User: What surface does this minibinder cover on its target, an Asp/Glu/hydantoin racemase from Alphaproteobacteria?

Target: MKIEICILNPYPSKKSNDKLKKTALEVVGQNSRIFINENLVEDYFNYHHETTSISDLIKSVENNTNSDAFIVASYEDIGVETIRKMTSKPILGIGEASFYTANIIANKFSIITNISQTHEAIKNNLIKYDMDHKCVSLKSIEVPILDMETMSKGNIKKLEHEVQRTISEERPEAIIITSAGISDLTKTLSDKYGLAFIEGITAATTLIENLIKLNLKIKKFEIKPSRNLGIPI

Starting binder: SRAARLVAIAQEVIADALRERKELERRSLRWLRENGAKNVPADPPDTDEFTPEEQRLLLERMKIFVRLQRKEGNPDAEEALRILS

This is the structural model for those sequences.
């Protein structure tokens, strides 16, 4: 059985796409294939000025008709709720996948991010998912914008200092790290500190593969009276 | 009619998505201001109304929603696409 999983990257670049695909391939089953939206961006930093466009993600779903499932590579879970309403195929955001994984294995967990820009959305999503009471801290190492695609040795050191402080201050049973391409680091940190370190791409890839295998029939619609939106039909 | 219901669902789903897009932009701009960035663009207007360009985008994305429903075998999708034409 061949499983085809499409990663929807809301901030696509060749470098970020290659890293996301490589990370997902580290954990997929033997007969699973990873596709990623090939929306090449000539300037990685254009994502500050171009929309993180839910409508571009919607278009990407239509363009990937052979995929069995979708993963949105955003810890803010951008567009996940909308796309989930549009298709019966399984879809996960890496934010929710990380949170559900932590919720399964821990009574309390912490989140360490690269920048605080994502925190309002993450906190709102934790409330929406009914997991905010288990998240004991949400902190950022504030990586400079130019360093966002890769974790330099200096930024890895900042990350470990924040890990040490989080463990000391909050005593979480698991830590979610939002940095990309760090699966080797999470294993090293887990061995060193004796707790689970969760990375969102590997969590989402593993979970979505199992959702495909379960082949569950999921109720997709609740039909409600239309609101007046002032839009001509 | 059943096709009209499908159109109404598509409209609600896509309109909510476009509002979420606006909210993400407002959050990003607020974060930039709070973290010392200079020359941050003005927030989008704080209104529930869609501009003509946003209405055009909404219609285009409603068609995508309905086409995905057609692909999954929804019998009302062809008539819904005609309504949206």
């Amino acid at each position: 059985m061949k499983i085809e999983i499409c990663i929807l990257n809301p901030y696509p670049s060749k470098k970020s796409n290659d890293k996301l695909k490589k990370t997902a391939l580290e954990v997929v089953g033997q007969n699973s294939r990873i596709f990623i939206n090939e929306n090449l961006v000539e300037d990685y930093f254009n994502y500050h000025h171009e929309t993180t466009s839910i409508s571009d993600l919607i278009k990407s779903v239509e363009n990937n008709t052979n995929s069995d499932a979708f993963i949105v590579a955003s810890y803010e879970d951008i567009g996940v709720e909308t796309i989930r309403k549009m298709t019966s195929k399984p879809i996960l955001g890496i934010g929710e996948a990380s949170f559900y994984t932590a919720n399964i294995i821990a009574n309390k967990f912490s989140i360490i991010t690269n920048i605080s820009q994502t925190h309002e959305a993450i906190k709102n999503n934790l409330i929406k998912y009914d997991m905010d009471h288990k998240c004991v801290s949400l902190k950022s190492i504030e990586v400079p914008i130019l360093d966002m695609e890769t974790m330099s040795k200096g930024n890895i050191k900042k990350l470990e200092h924040e890990v040490q402080r989080t463990i000391s201050e909050e005593r979480p049973e698991a830590i979610i790290i939002t940095s990309a391409g760090i699966s080797d680091l999470t294993k090293t940190l887990s061995d060193k500190y004796g707790l689970a370190f969760i990375e969102g791409i590997t969590a989402a890839t593993t979970l979505i593969e199992n959702l495909i295998k379960l082949n569950l029939k999921i109720k997709k619609f609740e039909i409600k009276p239309s609101r007046n939106l002032g839009i001509p039909i | 009619s059943r096709a009209a219901r499908l159109v109404a669902i598509a409209q609600e789903v896509i309109a909510d998505a476009l509002r979420e897009r606006k909210e993400l932009e407002r959050r990003s701009l607020r974060w930039l201001r709070e973290n010392g960035a200079k020359n941050v663009p003005a927030d989008p207007p704080d209104t529930d109304e869609f501009t003509p360009e946003e209405q055009r985008l909404l219609l285009e994305r409603m068609k995508i929603f309905v086409r995905l429903q057609r692909k999954e075998g929804n019998p009302d999708a062809e008539e819904a696409l005609r309504i949206l034409s």

Reply: Two binder helices lie across several target helices and their adjoining loops, and also touch the target's C-terminal stretch. The surface mixes hydrophobic patches with polar and charged groups. All structures and outcomes here come from computational prediction, with no binding measurements behind them.

User: What does I9T do?

Reply: It ranks about level with the start and is not kept. Ile9, in the binder's first helix, rests against target Phe221 and Ile223, which the smaller threonine hardly reaches. Binder Ser28 also loses its hydrogen bond to target Gln117. Neither loss appears to matter much.

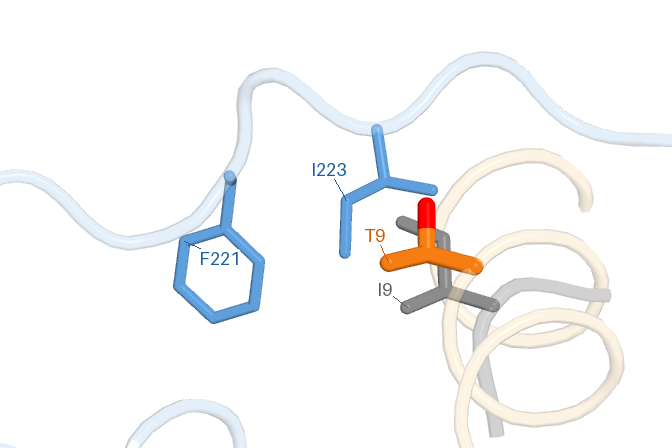
I9T beside target Phe221 and Ile223, with the old side chain gray, the new one orange and target residues blue. Each close-up shows one of several predicted models, with close polar atoms joined by dashes; the discussion ignores those that don't recur across predictions.

User: And R21K/F65Q?

Reply: Predicted affinity falls sharply, and the binder has no reliable placement. Its Arg21 only grazes target Thr51 and Ile54, whereas Phe65, in its second helix, sits against target Met86 and Phe221. Replacing that ring with a polar amide is the likelier cause, though the edits are not separated.

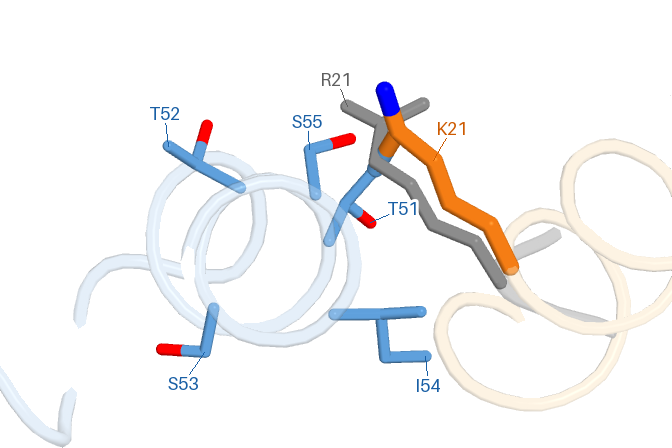
R21K near target Thr51, Ile54 and Ser55.

User: How does Q11M fare?

Reply: It ranks far lower than the start. Gln11, in the first binder helix, lies against target Leu229, Ile231 and Ile233. Methionine would seem to suit such hydrophobic neighbours, yet no dependable pose emerges. The contacts do not explain this.

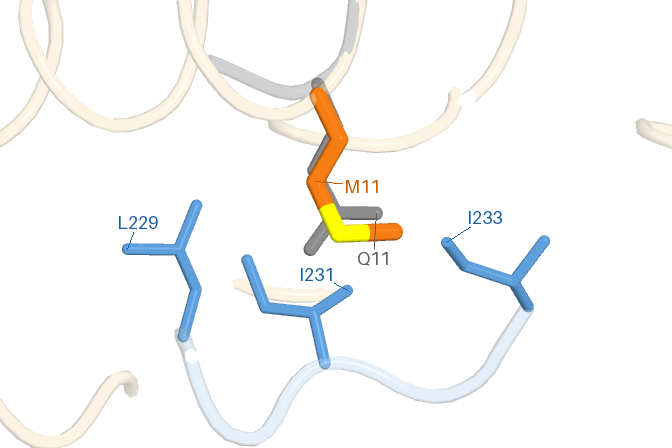
Q11M laid onto the earlier design's pose, with target Leu229, Ile231 and Ile233.

User: What about L58K?

Reply: It is predicted to impair binding severely. Leu58, in the second binder helix, touches target Ile231, and the lysine variant cannot be placed with confidence. A charge is probably costly beside that hydrophobic side chain.

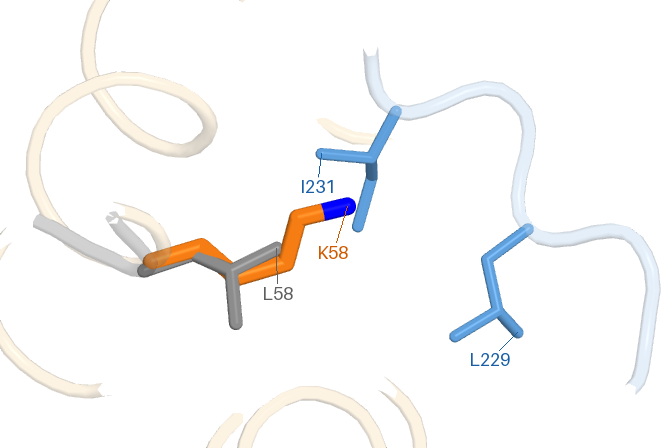
L58K laid onto the earlier design's pose, with target Leu229 and Ile231.

User: What happens with R21Y?

Reply: The modelled interaction gets stronger, making this the best design so far. Where the binder's arginine only brushes the surface, tyrosine settles against target Thr51, Thr52 and Ile54. Binder Arg61 also gains a hydrogen bond to target Ser55. The patch facing position 21 may prefer an uncharged partner.

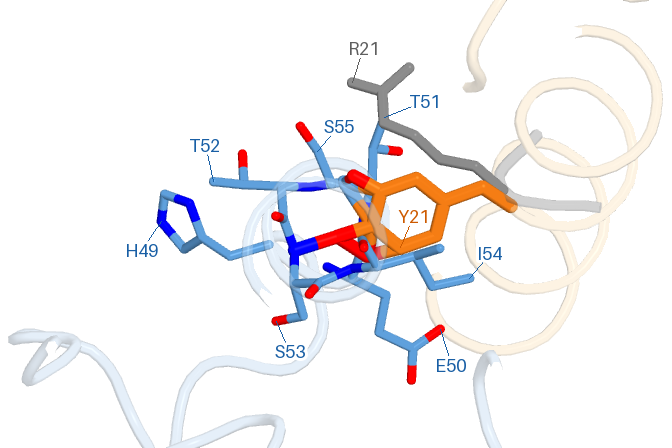
R21Y with target Thr51, Thr52 and Ile54.

User: With Tyr21 carried forward, what does R67K do?

Reply: The variant is inferior by the score. Arginine and lysine at this second-helix position both form a salt bridge with target Glu62, so the contacts offer no clear reason. Arginine's broader guanidinium group may pair better with the carboxylate.

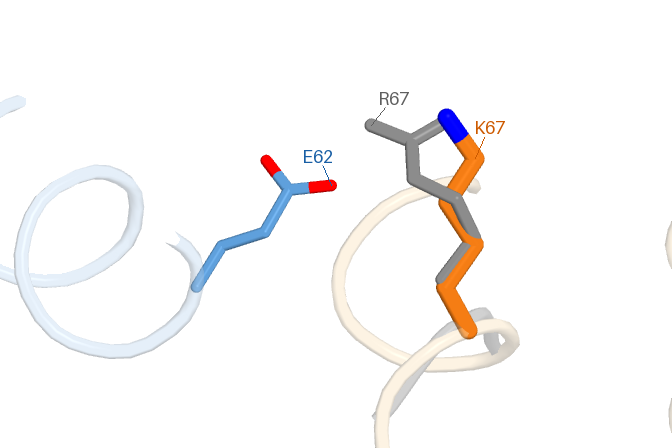
R67K opposite target Glu62.

User: And E72K?

Reply: Predicted affinity falls steeply. Glu72, in the second binder helix, hydrogen-bonds to target Thr87 and Ser88, including the Ser88 backbone. Lysine leaves the pose uncertain, plausibly because its positive amine cannot accept hydrogen bonds from this loop as a carboxylate can.

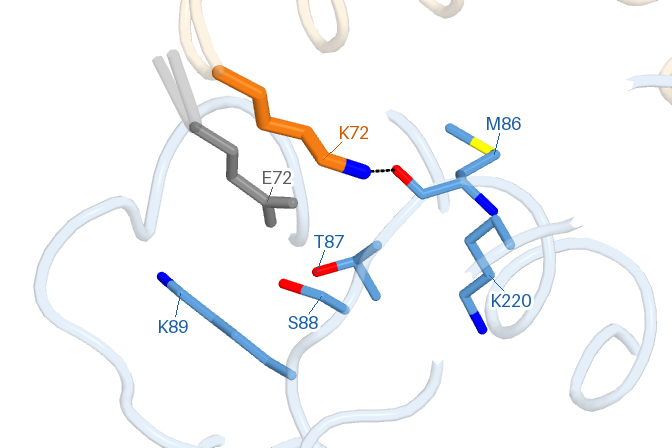
E72K beside target Thr87, Ser88 and Lys89.

User: How does A4E compare?

Reply: The ranking is essentially unchanged, so alanine stays. Neither side chain makes a lasting target contact from this spot early in the first binder helix, which probably explains why the added charge is tolerated.

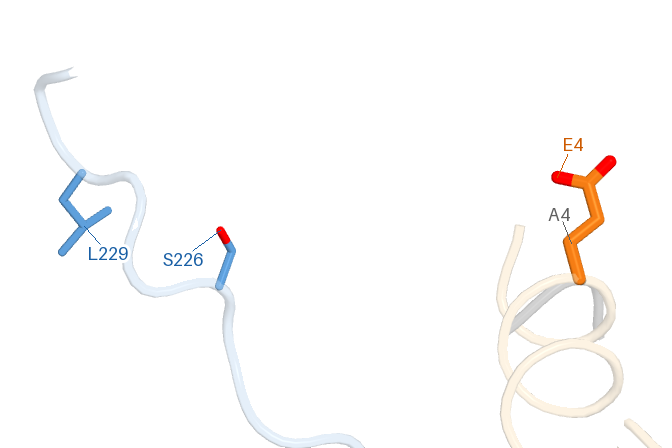
A4E with target Ser226 and Leu229.

User: What comes of R27Y/I64D?

Reply: The modelled interaction gets much weaker. In the first binder helix, Tyr27 gives up arginine's salt bridge to target Glu120, but touches Glu120 and Ala121 and hydrogen-bonds to Asn124. In the second, Ile64 lies against target Ile58, Lys59 and Glu62, while aspartate puts a negative charge beside Glu62.

The pose shifts: binder Lys71 now pairs with Glu62, binder Arg67 loses that bridge, and binder Arg61 loses its bond to the target Ser55 backbone. Lost packing and repulsion at position 64 are plausible causes, but neither edit is isolated.

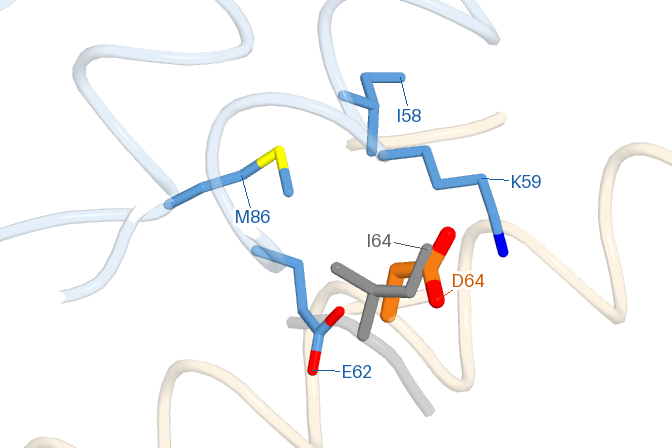
I64D among target Ile58, Lys59, Glu62 and Met86.

User: What about I64M/R67V?

Reply: It ranks far lower, with no trustworthy pose. Valine cannot reproduce the salt bridge from binder Arg67 to target Glu62, and flexible methionine may fit against target Ile58 less well than branched isoleucine. Either or both could be responsible.

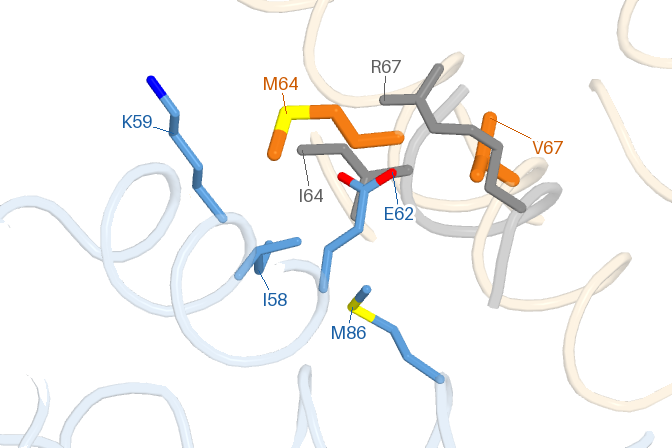
I64M/R67V facing target Ile58, Lys59 and Glu62.

User: And Q69V?

Reply: This edit is predicted to impair binding. Gln69, in the second binder helix, touches target Phe221 and hydrogen-bonds to the backbone of target Met86. Valine keeps the packing but has no polar tip for the bond, which likely accounts for the drop, despite new contact between binder Glu72 and target Ser88.

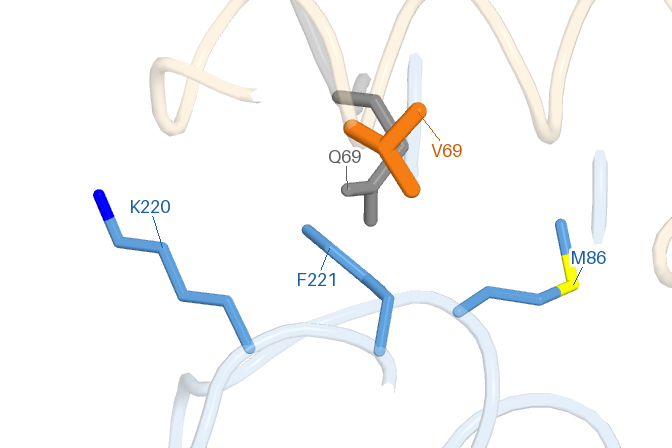
Q69V near target Met86 and Phe221.

User: How does L68E/E72D turn out?

Reply: It is far inferior by the score, and its placement is unresolved. Binder Leu68 covers target Val61 and Met86, a hydrophobic setting ill suited to glutamate. Aspartate at position 72 keeps the charge but may be too short to reach target Thr87 and Ser88. Their separate effects are unknown.

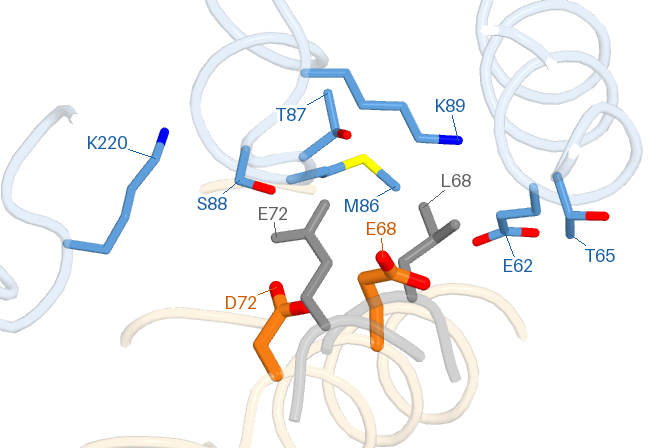
L68E/E72D with target Glu62, Met86, Thr87 and Ser88.

User: What does R5K/E72R give?

Reply: Predicted affinity falls a long way, and no convincing pose forms. Binder Arg5 has no persistent target contact, so suspicion rests on losing the hydrogen bonds from Glu72 to the target loop. That agrees with E72K, although R5K could contribute.

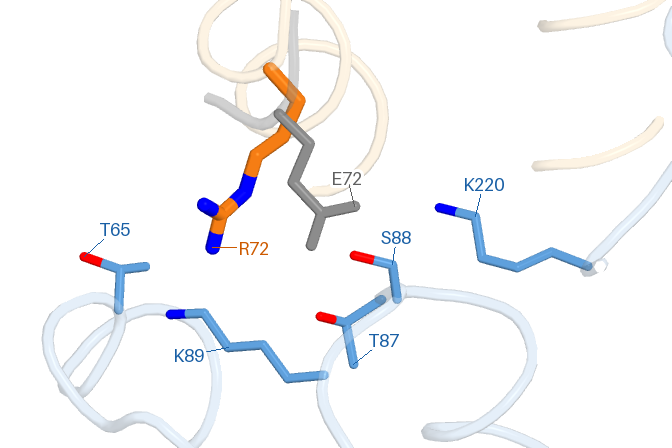
E72R laid onto the earlier design's pose, with target Thr87, Ser88 and Lys89.

User: And S1D/R2Y?

Reply: Predicted affinity holds about steady, and the pair is not kept. These N-terminal binder positions make no stable target contact before or after. Elsewhere, binder Leu24 gains contact with target Ile78, while binder Arg61 loses a hydrogen bond to target Ser55.

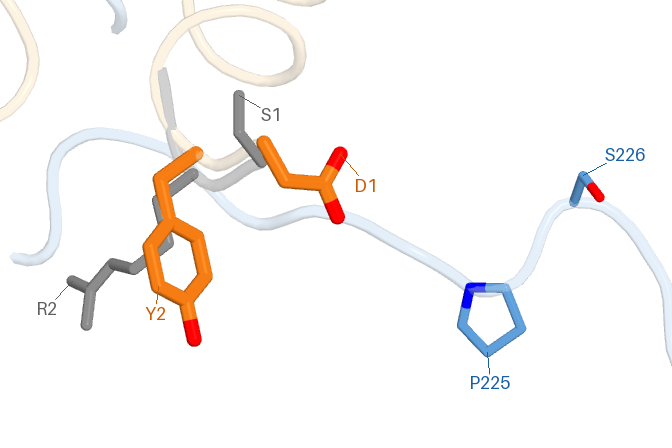
S1D/R2Y with target Pro225 and Ser226.

User: What is the effect of R61L?

Reply: It is predicted to improve binding, and joins Tyr21 in the best design so far. Arg61, in the second binder helix, hydrogen-bonds to target Ser55 but brings a positive charge close to target Lys59. Leucine gives up the hydrogen bonding and keeps the packing against target Ser55 and Ile58.

Binder Glu60 now forms a salt bridge with Lys59, and binder Tyr21 and Glu72 gain packing against target Ile78 and Ser88, respectively. Relief of the repulsion may outweigh the lost bonds.

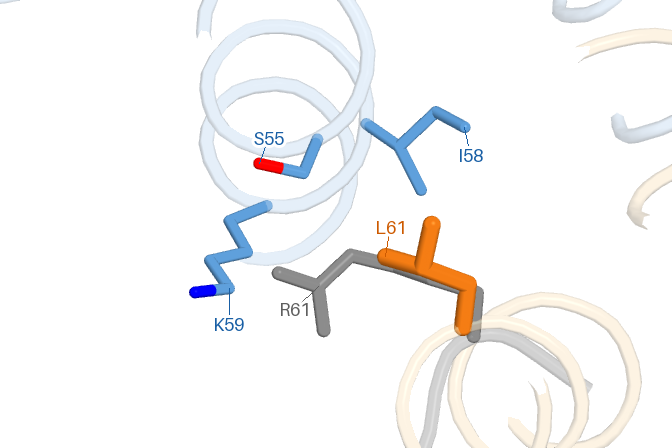
R61L beside target Ser55, Ile58 and Lys59.

User: On that background, what about Y21A/R27Q?

Reply: Predicted affinity rises, and both edits are carried forward. Binder Tyr21 by now contacts target Glu50, Ile54, Ile78 and Gly79, with a hydrogen bond to the Gly79 backbone. The much smaller alanine sits against target Glu50, Thr51 and Ile54. Binder Gln27 still touches target Glu120 but lacks arginine's salt bridge, and binder Glu23 ends up near that same negative charge.

These contacts do not readily explain the gain. Alanine might let the helix seat more closely, but neither edit can be credited alone.

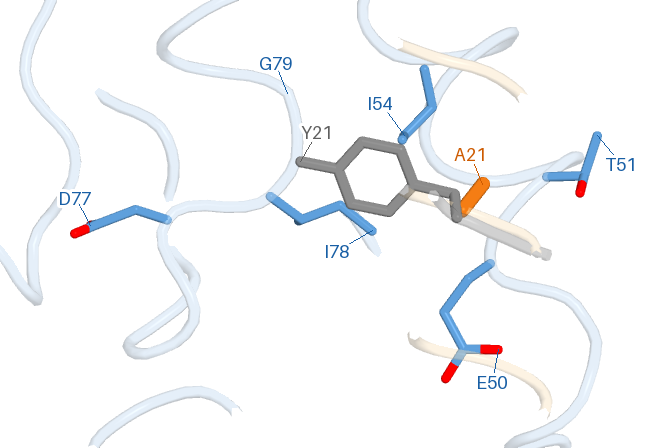
Y21A with target Glu50, Thr51, Ile54, Ile78 and Gly79.

User: How does L32F do?

Reply: It ties, roughly, with the best design so far, so leucine remains. Leu32, in the first binder helix, touches target Tyr47, and phenylalanine also reaches target Gln117 and Ile145. Other contacts rearrange: binder Glu20 approaches the like-charged target Glu81, and binder Leu24 leaves target Ile78. Gains and losses may cancel.

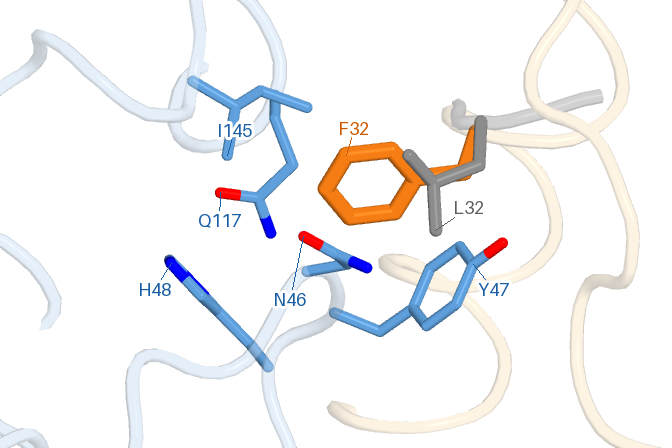
L32F near target Tyr47, Gln117 and Ile145.

User: And Q11M on the current design?

Reply: The modelled interaction is about as strong as before, and the edit is not kept. Binder Gln11 now lacks any steady target contact, while methionine reaches target Leu229 and Ile231 without evident benefit. The same edit ranks far lower on the starting design, so its effect seems to depend on the rest of the binder.

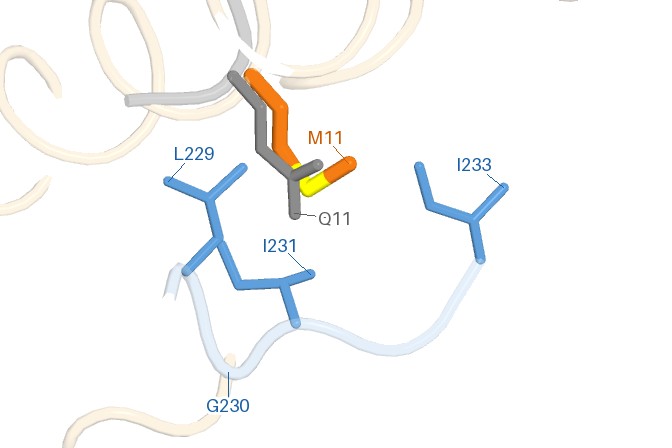
Q11M beside target Leu229, Ile231 and Ile233.

User: Which design is best overall?

Reply: It is the one carrying R21A/R27Q/R61L relative to the start. It ranks far higher than the starting binder, and its interface is predicted with confidence.

Final binder: SRAARLVAIAQEVIADALREAKELERQSLRWLRENGAKNVPADPPDTDEFTPEEQRLLLELMKIFVRLQRKEGNPDAEEALRILS

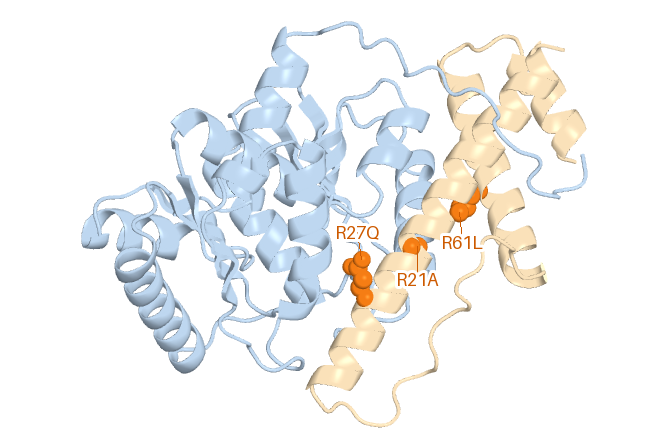
The whole final complex, with the target pale blue, the binder pale orange and the R21A/R27Q/R61L side chains as orange spheres.

User: So what does this target want from a binder?

Reply: The predictions favor a hydrophobic face on the binder's second helix, where Leu61, Ile64, Phe65 and Leu68 cover target Ile58, Val61 and Met86. Only the preference at position 61 rests on a single edit; the others are inferred from paired edits and contacts. Around that face, they favor particular polar groups: Arg67 for target Glu62, Gln69 for the target Met86 backbone, and Glu72 for target Thr87 and Ser88.

On the first binder helix, an uncharged residue seems preferred at position 21, with alanine ranking highest when accompanied by Gln27. Binder Arg30 pairs with target Glu120 and binder Trp31 lies against target Ser116 and Gln117, though no variant tests them. The edits near the N-terminus matter little, and extra hydrophobic contact from positions 11 or 32 brings no clear gain.

The predictions argue against positive charge at binder positions 58, 61 and 72, against charged or polar replacements in the hydrophobic face, and against trading Arg67 for lysine or Gln69 for valine.